# Mutating a helical minibinder against a MarR-type protein

Target, an HTH MarR-type domain-containing protein from Actinomycetes: MASIDLGPDPLALDRQVCFALSVASRSVIAIYRPLLEPHGLTHPQYLVLLALWESSPRSVKELGEVLRAEAATLSPLLKRLESTGYVTRTRSTTDERQLLVELTAKGKELRKEAEKIPYRVVEELGMELVELERLHAALSGVIKATRKADAL

Starting minibinder, 79 residues: SYTFEDFAEELKEELREEIEEELDNLSEKQAEYLIDEIVDDSFMALGQFNSRNGGGYSEEELEKLAESFLEEFKEEYLN

Predicted starting complex, target first:
């Protein structure tokens, strides 16, 4: 059994992972907004497009699973995303309970412009790529460790 | 029937009125984008919060949580 030493002040604010995550998340997302606004995209809509560029079509349920969000709460942003012309929403012909979200030609073409966004974000952060890769791996580990899929 | 889309539209209307009172230098397009971002972030946060907790919250509790997230994002974007 491993013994943990949290140092002389385990309650020091600048050592709290939860505080760092809260501040970093909001700060990084704010970098995306001026890059997304010219395309008429909110940050959550961008996350949906990222998922669809990996695989399209996806059901709204699948989008919820990938984004770790309850599917019903995605409905308002998906309706607006459809109005931009980037996606369509159709009832599945095999399961009427499923709503399928699919990239349009306009949505597929947007990916080419969106491929520039990560480079602009890296430039704004001024961090080395290896540091960002290490950060992503660490965050992925946190997400896996805190996942509640086995809680019930 | 009343849906999250209906609720989101109500929140957008309330937020639009508040922004009109406080930030009258925005174009309609700029204001609508800001409103959409605040609401989308709030509902994404709500969905991720509720998903982690296994969907055990009542409709009333979810609406209160959504309003709480909306206030948090509104403060962030308007300051």
């Amino acid at each position: 059994m491993a013994s943990i030493d949290l140092g002389p002040d385990p309650l020091a604010l600048d050592r709290q992972v939860c505080f760092a995550l809260s501040v970093a998340s909001r700060s990084v997302i704010a970098i995306y907004r001026p890059l997304l606004e010219p395309h008429g995209l909110t940050h959550p809509q961008y996350l949906v497009l990222l998922a669809l560029w990996e695989s399209s079509p996806r059901s709204v349920k699948e989008l919820g699973e990938v984004l770790r969000a309850e599917a019903a709460t995605l409905s308002p942003l998906l309706k607006r995303l459809e109005s931009t012309g980037y996606v369509t929403r159709t009832r599945s012909t095999t399961d009427e309970r499923q709503l399928l979200v699919e990239l349009t030609a306009k949505g597929k073409e947007l990916r080419k412009e969106a491929e520039k966004i990560p480079y602009r974000v890296v430039e704004e952060l001024g961090m080395e790529l290896v540091e960002l890769e290490r950060l992503h791996a660490a965050l992925s580990g946190v997400i896996k460790a805190t996942r509640k899929a086995d809680a019930l | 029937s009343y849906t999250f889309e209906d609720f989101a539209e109500e929140l957008k209307e309330e937020l639009r009125e508040e922004i009109e009172e406080e930030l009258d230098n925005l174009s309609e397009k700029q204001a609508e984008y800001l409103i959409d971002e605040i609401v989308d972030d709030s509902f994404m946060a709500l969905g991720q919060f509720n998903s982690r907790n296994g969907g055990g919250y009542s409709e009333e509790e979810l609406e209160k949580l959504a309003e709480s997230f909306l206030e948090e994002f509104k403060e962030e974007y308007l300051n």

The binder's second helix lay across a site running from target R33 through T42 and P44 to A69, T73, P76 and R80. Its first helix met target S75 and P76, and its third reached target R26 and R33.

All structures and outcomes were computed rather than measured, with each effect drawn from a comparison of predicted interfaces. Every design was built on, and compared with, the best so far, called the parent.

## K12R/D41H

Binder K12, in helix 1, sat near the like charge of target R80; D41, in helix 2, touched target P44 and formed a salt bridge with R33. With both mutations, predicted affinity rose, and this design became the parent.

R12 now leaned against target R80, while H41 kept the P44 contact without the salt bridge. Added packing may have outweighed the lost charge pairing, but neither mutation could be credited alone.

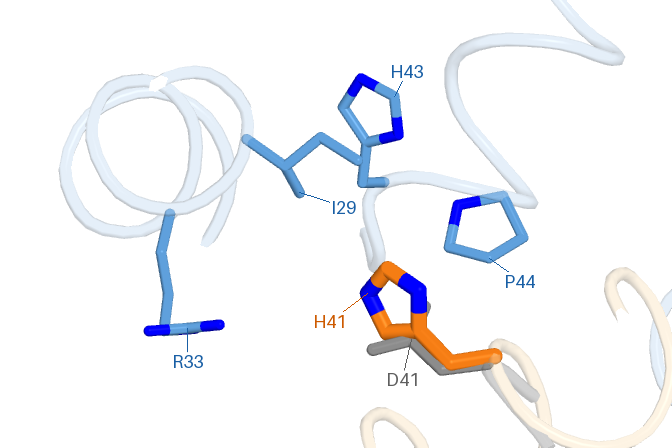
D41H near target R33 and P44, with the old side chain gray, the new one orange and target residues blue. Throughout, dashed lines are the polar contacts of just the one model drawn; the text follows the consensus of the predictions, so the two can differ.

## F4P

Binder F4, near the start of helix 1, rested against target A72 and P76. With proline there, the binder was predicted to bind more avidly, and the mutation was carried forward.

P4 touched only P76, but binder E5 gained a salt bridge to target K79, and binder D40 regained one to target R80 that the previous step had lost. Proline is tolerated in a helix's first turn, and its compact ring may have let these neighbours settle better.

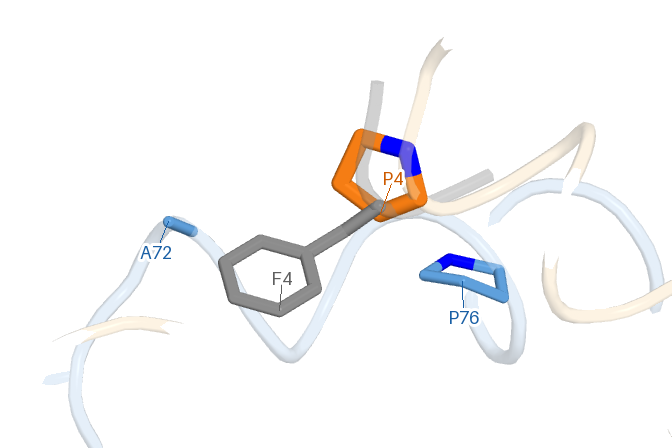
F4P with target A72 and P76.

## I19V

Binder I19, in helix 1, had no lasting contact with the target. Upon mutation to valine, the modelled complex formed about as readily, and the parent was retained. V19 also stayed clear of the target, so one methyl group apparently mattered little here.

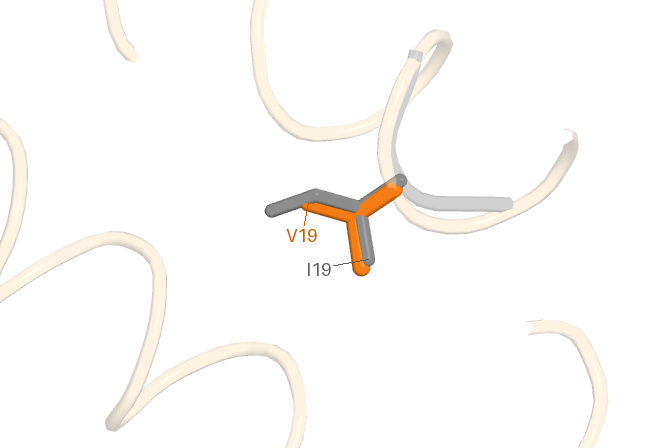
I19V, with no target residue close enough to draw.

## F43L

Binder F43, in helix 2, lay against target T73 and P76, its backbone hydrogen-bonded to T73. For predicted binding, leucine was detrimental.

L43 kept the hydrogen bond and the P76 contact but no longer packed against T73, and binder E5 lost its salt bridge to target K79. A broad aromatic ring probably covered this patch better than a smaller, branched chain.

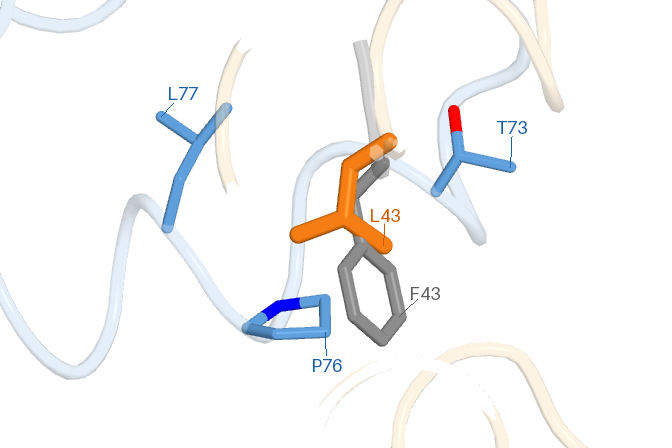
F43L with target T73, P76 and L77.

## A31K/Y77R

In the parent, neither A31 in helix 2 nor Y77 in helix 3 consistently touched the target. The double mutant was predicted to bind far worse.

The new residues made no lasting contacts either, yet binder helix 3 lost interactions with target R26 and R33. The effect was presumably indirect, perhaps through the packing of the binder's own helices.

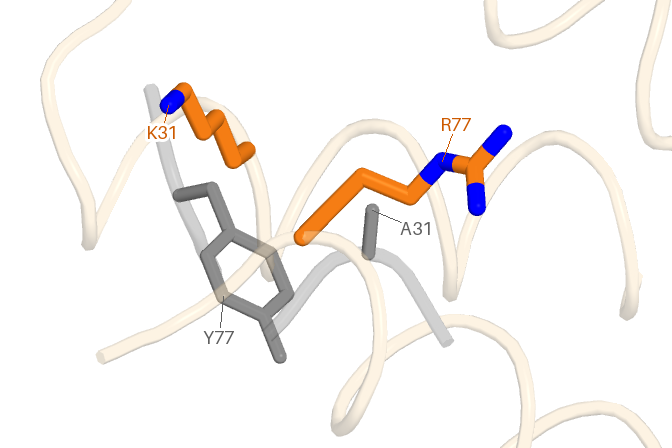
A31K/Y77R, with the old binder laid onto the new pose and no target residue close enough to draw.

## F43L/S51Y

This design paired leucine at binder F43, over target T73 and P76, with tyrosine at S51, which touched target A69. Grafting both onto the parent loosened its predicted grip.

Y51 reached target E65 and R68 as well as A69, but L43 again gave up packing against T73. The outcome resembled F43L alone, suggesting that the extra contacts offered little compensation.

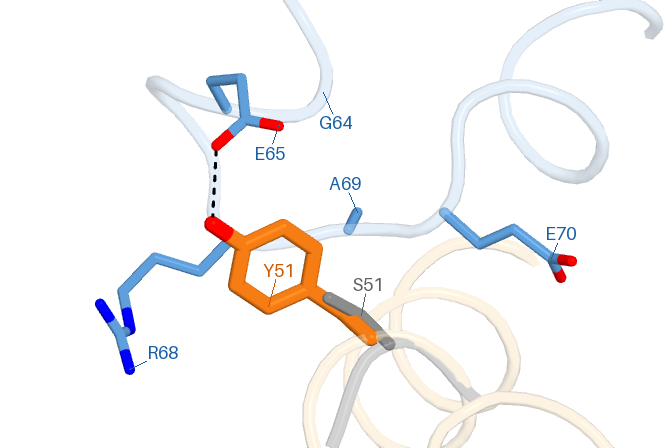
S51Y with target E65, R68 and A69.

## D36Y

Binder D36, in helix 2, lay against target R80 and formed a salt bridge with it. When the binder carried tyrosine instead, its computed affinity fell steeply.

Y36 still touched R80 but could not pair with its charge. The binder shifted, and its E5 lost hold of target S75 and P76. The small carboxylate had probably helped fix the whole pose.

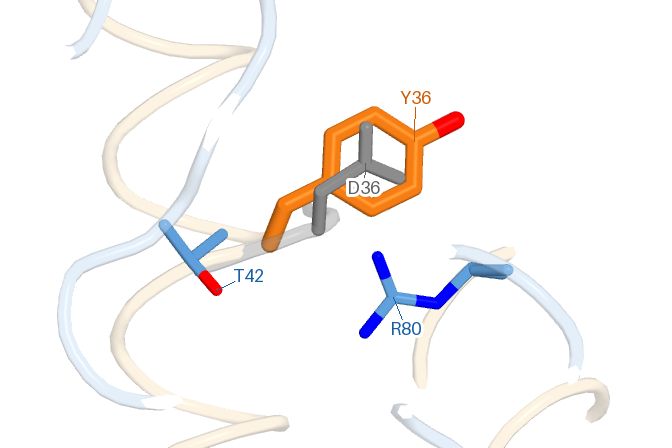
D36Y with target T42 and R80.

## M44E/L46Q

In helix 2, binder M44 contacted target P44 and L74, and L46 contacted target T73. With both mutations, the binder was expected to bind much less avidly.

E44 only grazed the target, and Q46 had no persistent partner. Polar groups are costly to strip of water against a largely nonpolar surface, a likely explanation, although the two effects were not separated.

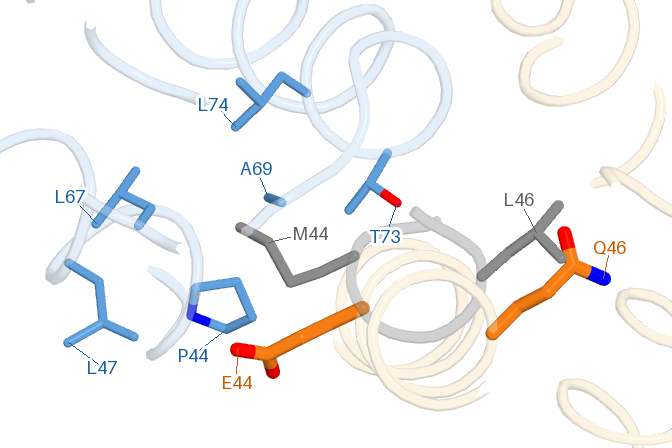
M44E/L46Q with target P44, T73 and L74.

## G47S/Q48K

Binder G47 made a backbone-to-backbone hydrogen bond with target E70, in a loop; Q48 bonded to the backbone of target L67 and touched A69. Upon the double mutation, the modelled complex formed far less readily.

Both new residues merely brushed E70, and binder N50 and S51 lost their contacts with the loop too. Serine may have obstructed the close approach that glycine allowed, or lysine may have been a poor substitute for the amide.

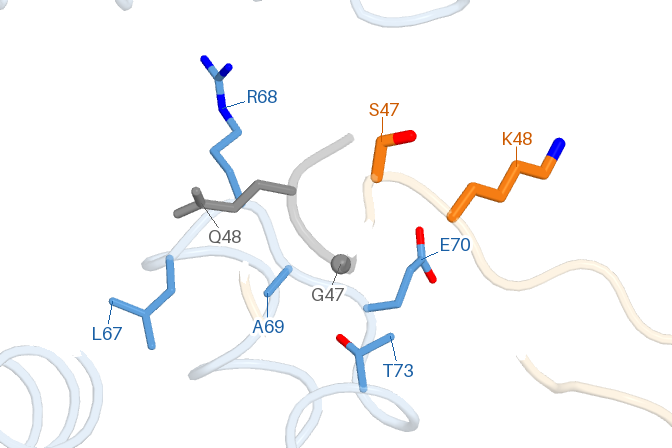
G47S/Q48K with target L67, A69 and E70.

## E37Q

Binder E37, in helix 2, formed a salt bridge with target R33, touched T42 and hydrogen-bonded to the H43 backbone. Glutamine was neutral for predicted binding and was not adopted.

Q37 kept only its contact with R33, now through a hydrogen bond. A polar group of similar reach apparently sufficed without the charge.

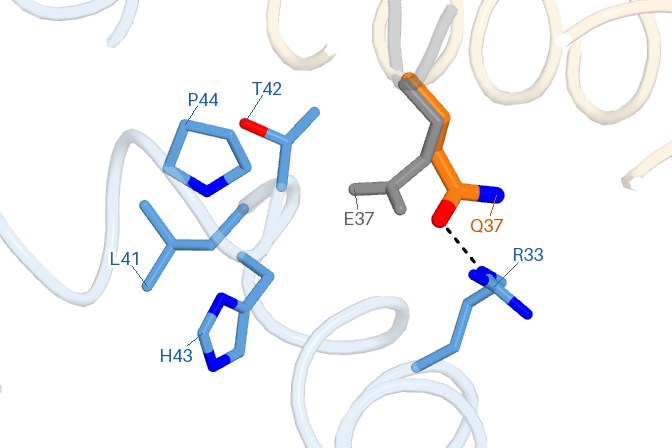
E37Q with target R33, T42 and H43.

## G55A

Binder G55 sat in a loop, without any regular target partner. The alanine variant was predicted to bind about the same, leaving the parent in place. A55 stayed off the interface, and the loop seemed to have room for a methyl group.

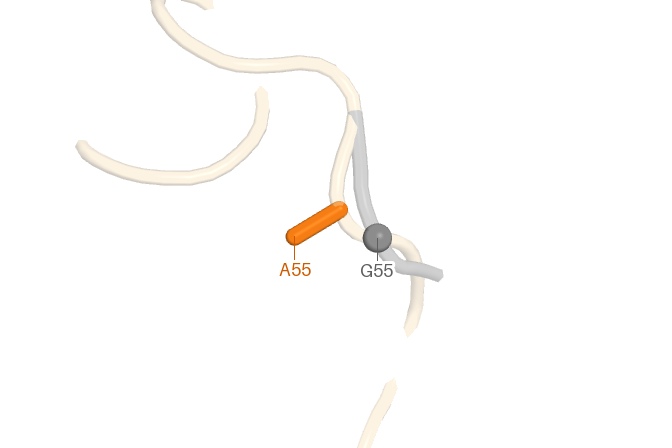
G55A, with no target residue near enough to show.

## Y57F

Binder Y57, in the same loop, likewise had no persistent contact with the target. Introducing phenylalanine left the predicted grip essentially unchanged, and the parent stood. F57 made no new contacts, suggesting that the hydroxyl contributed little.

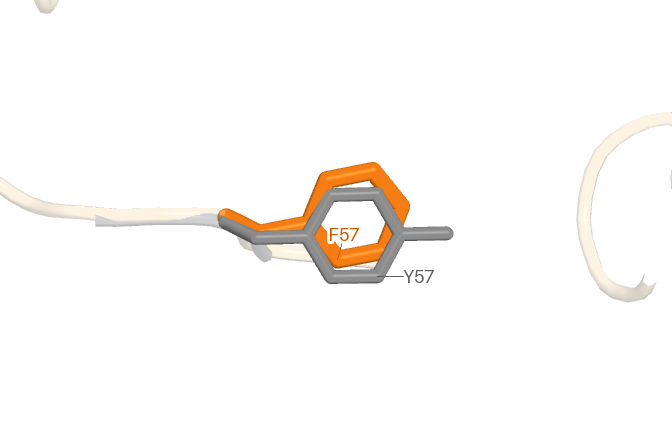
Y57F, with no target residue within drawing range.

## F43R/S51D

Binder F43 covered target T73 and P76, and S51 touched target A69. When both were given charges, predicted affinity dropped sharply.

No reliable binding arrangement emerged, so contacts could not explain the result. Arginine near target R80 and aspartate near target E70 might each have met repulsion.

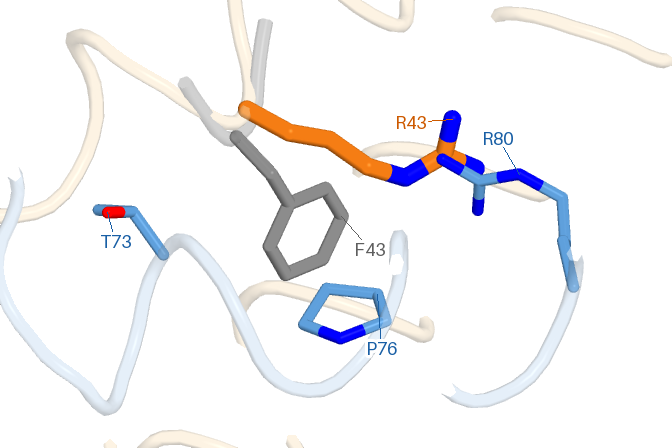
F43R with target T73, P76 and R80.

## Y77R

Binder Y77, which had no lasting target contact in the parent, was now mutated alone. With arginine there, the binder was expected to bind much as before, and the parent was kept.

R77 found no stable partner, and binder E72 lost its salt bridge to target R26 at little apparent cost. The large loss with A31K/Y77R therefore probably arose from A31K or from the combination.

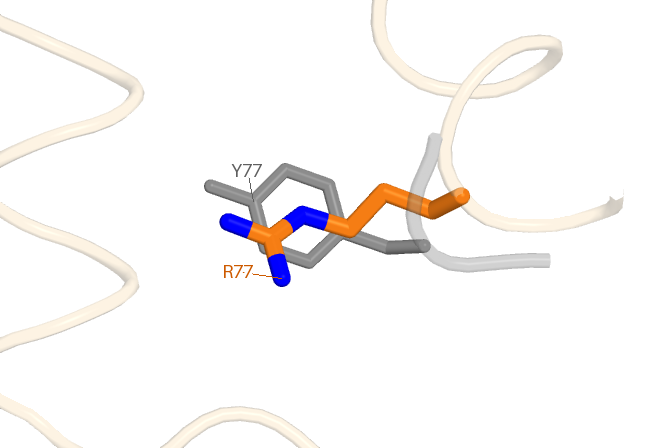
Y77R, with no target residue close enough to draw.

## D36R/S51E

Binder D36 paired with target R80, and S51 rested against target A69. Upon these two mutations, the modelled complex formed much less readily.

R36 left R80 for target T42, while E51 lay against the like charge of target E70. The pose shifted as with D36Y, again implicating the lost aspartate, though repulsion at position 51 may have contributed.

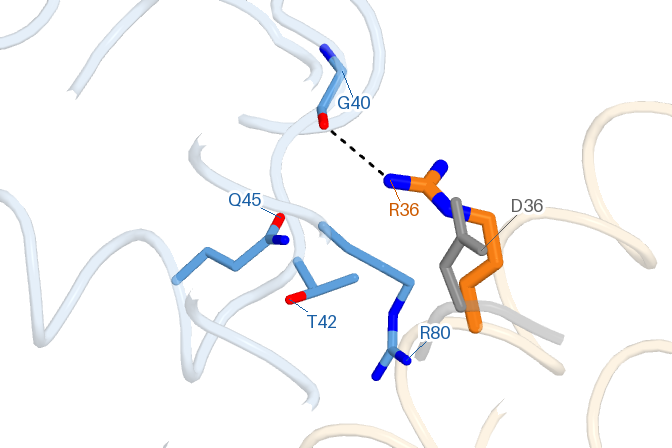
D36R with target T42 and R80.

## L46Y/F73G

Binder L46 touched target T73, and F73, in helix 3, lay against target R33. For predicted binding, the pair of mutations was detrimental.

Y46 still reached T73, but G73 lost the R33 contact. Glycine removes packing surface and destabilizes helices, making it a plausible but unproven cause.

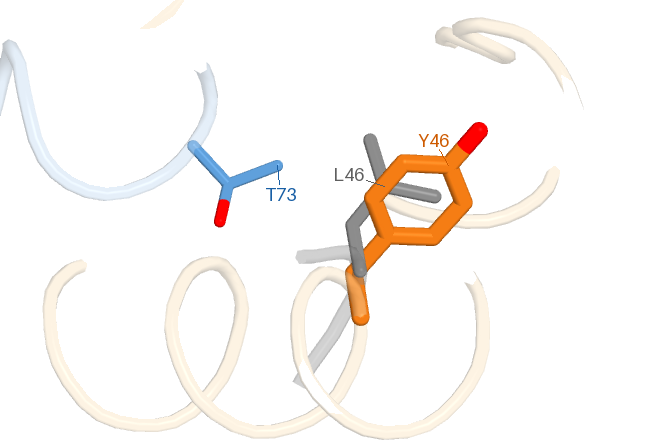
L46Y with target T73.

## E37I/F43M

Binder E37 engaged target R33, T42 and H43, while F43 covered target T73 and P76. The variant with both replaced was predicted to bind far worse.

I37 touched R33 without any polar bond, and M43 lost P76 and the backbone hydrogen bond to T73. Isoleucine cannot hydrogen-bond as glutamine did, and methionine lacks the ring; either could have contributed.

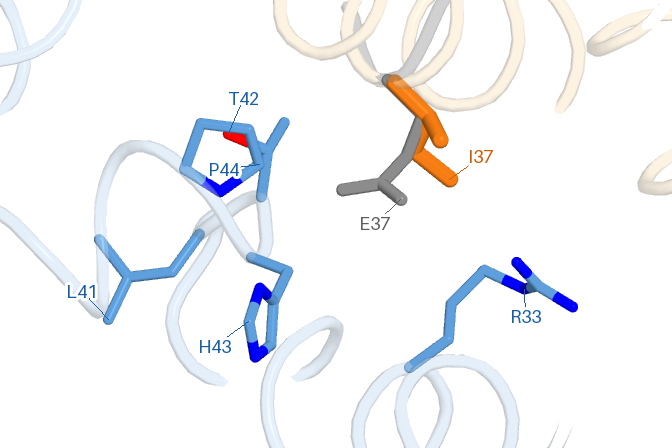
E37I with target R33, T42 and H43.

## D36Y/E37T

Binder D36 and E37 formed salt bridges with target R80 and R33, respectively. Grafting both mutations onto the parent greatly loosened its predicted grip.

Y36 only skimmed target T42 and R80, T37 touched just T42, and the pose shifted again. D36Y alone had caused a large loss, so the share of E37T remained unclear.

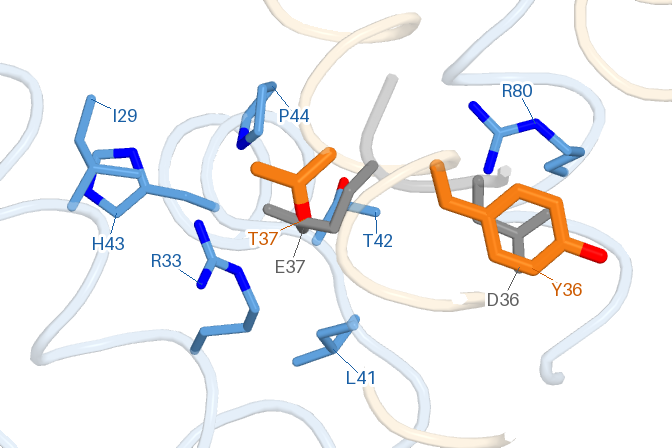
D36Y/E37T with target R33, T42 and R80.

## What the target wants from a binder

The best design, K12R/D41H/F4P, had a confidently modelled interface and was predicted to bind far better than the start.

Final sequence: SYTPEDFAEELREELREEIEEELDNLSEKQAEYLIDEIVDHSFMALGQFNSRNGGGYSEEELEKLAESFLEEFKEEYLN

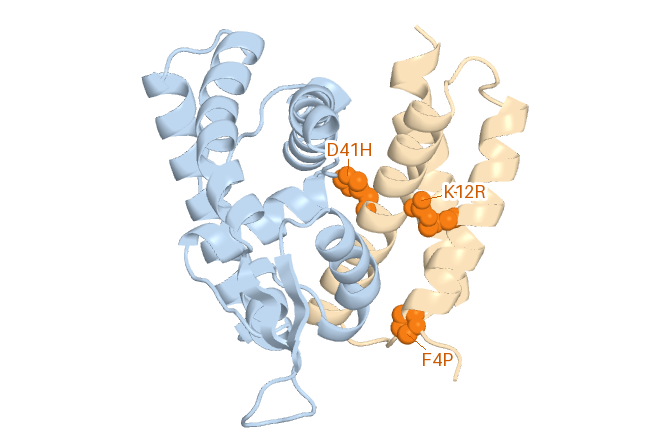
The final complex, with the target pale blue, the binder pale orange and the mutated side chains as orange spheres.

The predictions favored an interface carried by binder helix 2. They preferred aspartate at 36, which joined D40 in pairing with target R80; glutamate or glutamine at 37 for target R33; and phenylalanine at 43 over target T73 and P76. On the evidence of double mutants, they also favored nonpolar residues at 44 and 46, G47 and Q48 against the target loop around A69, and F73 against target R33. Proline was preferred at binder position 4, and R12 and H41 were favored as a pair.

The predictions argued against bulky or positive residues at binder position 36 and against losing the ring at 43. Less certainly, they disfavored charge at 44, acids at 51 and lysine at 31. Conservative changes away from the interface, at 19, 55 and 57, offered no predicted gain.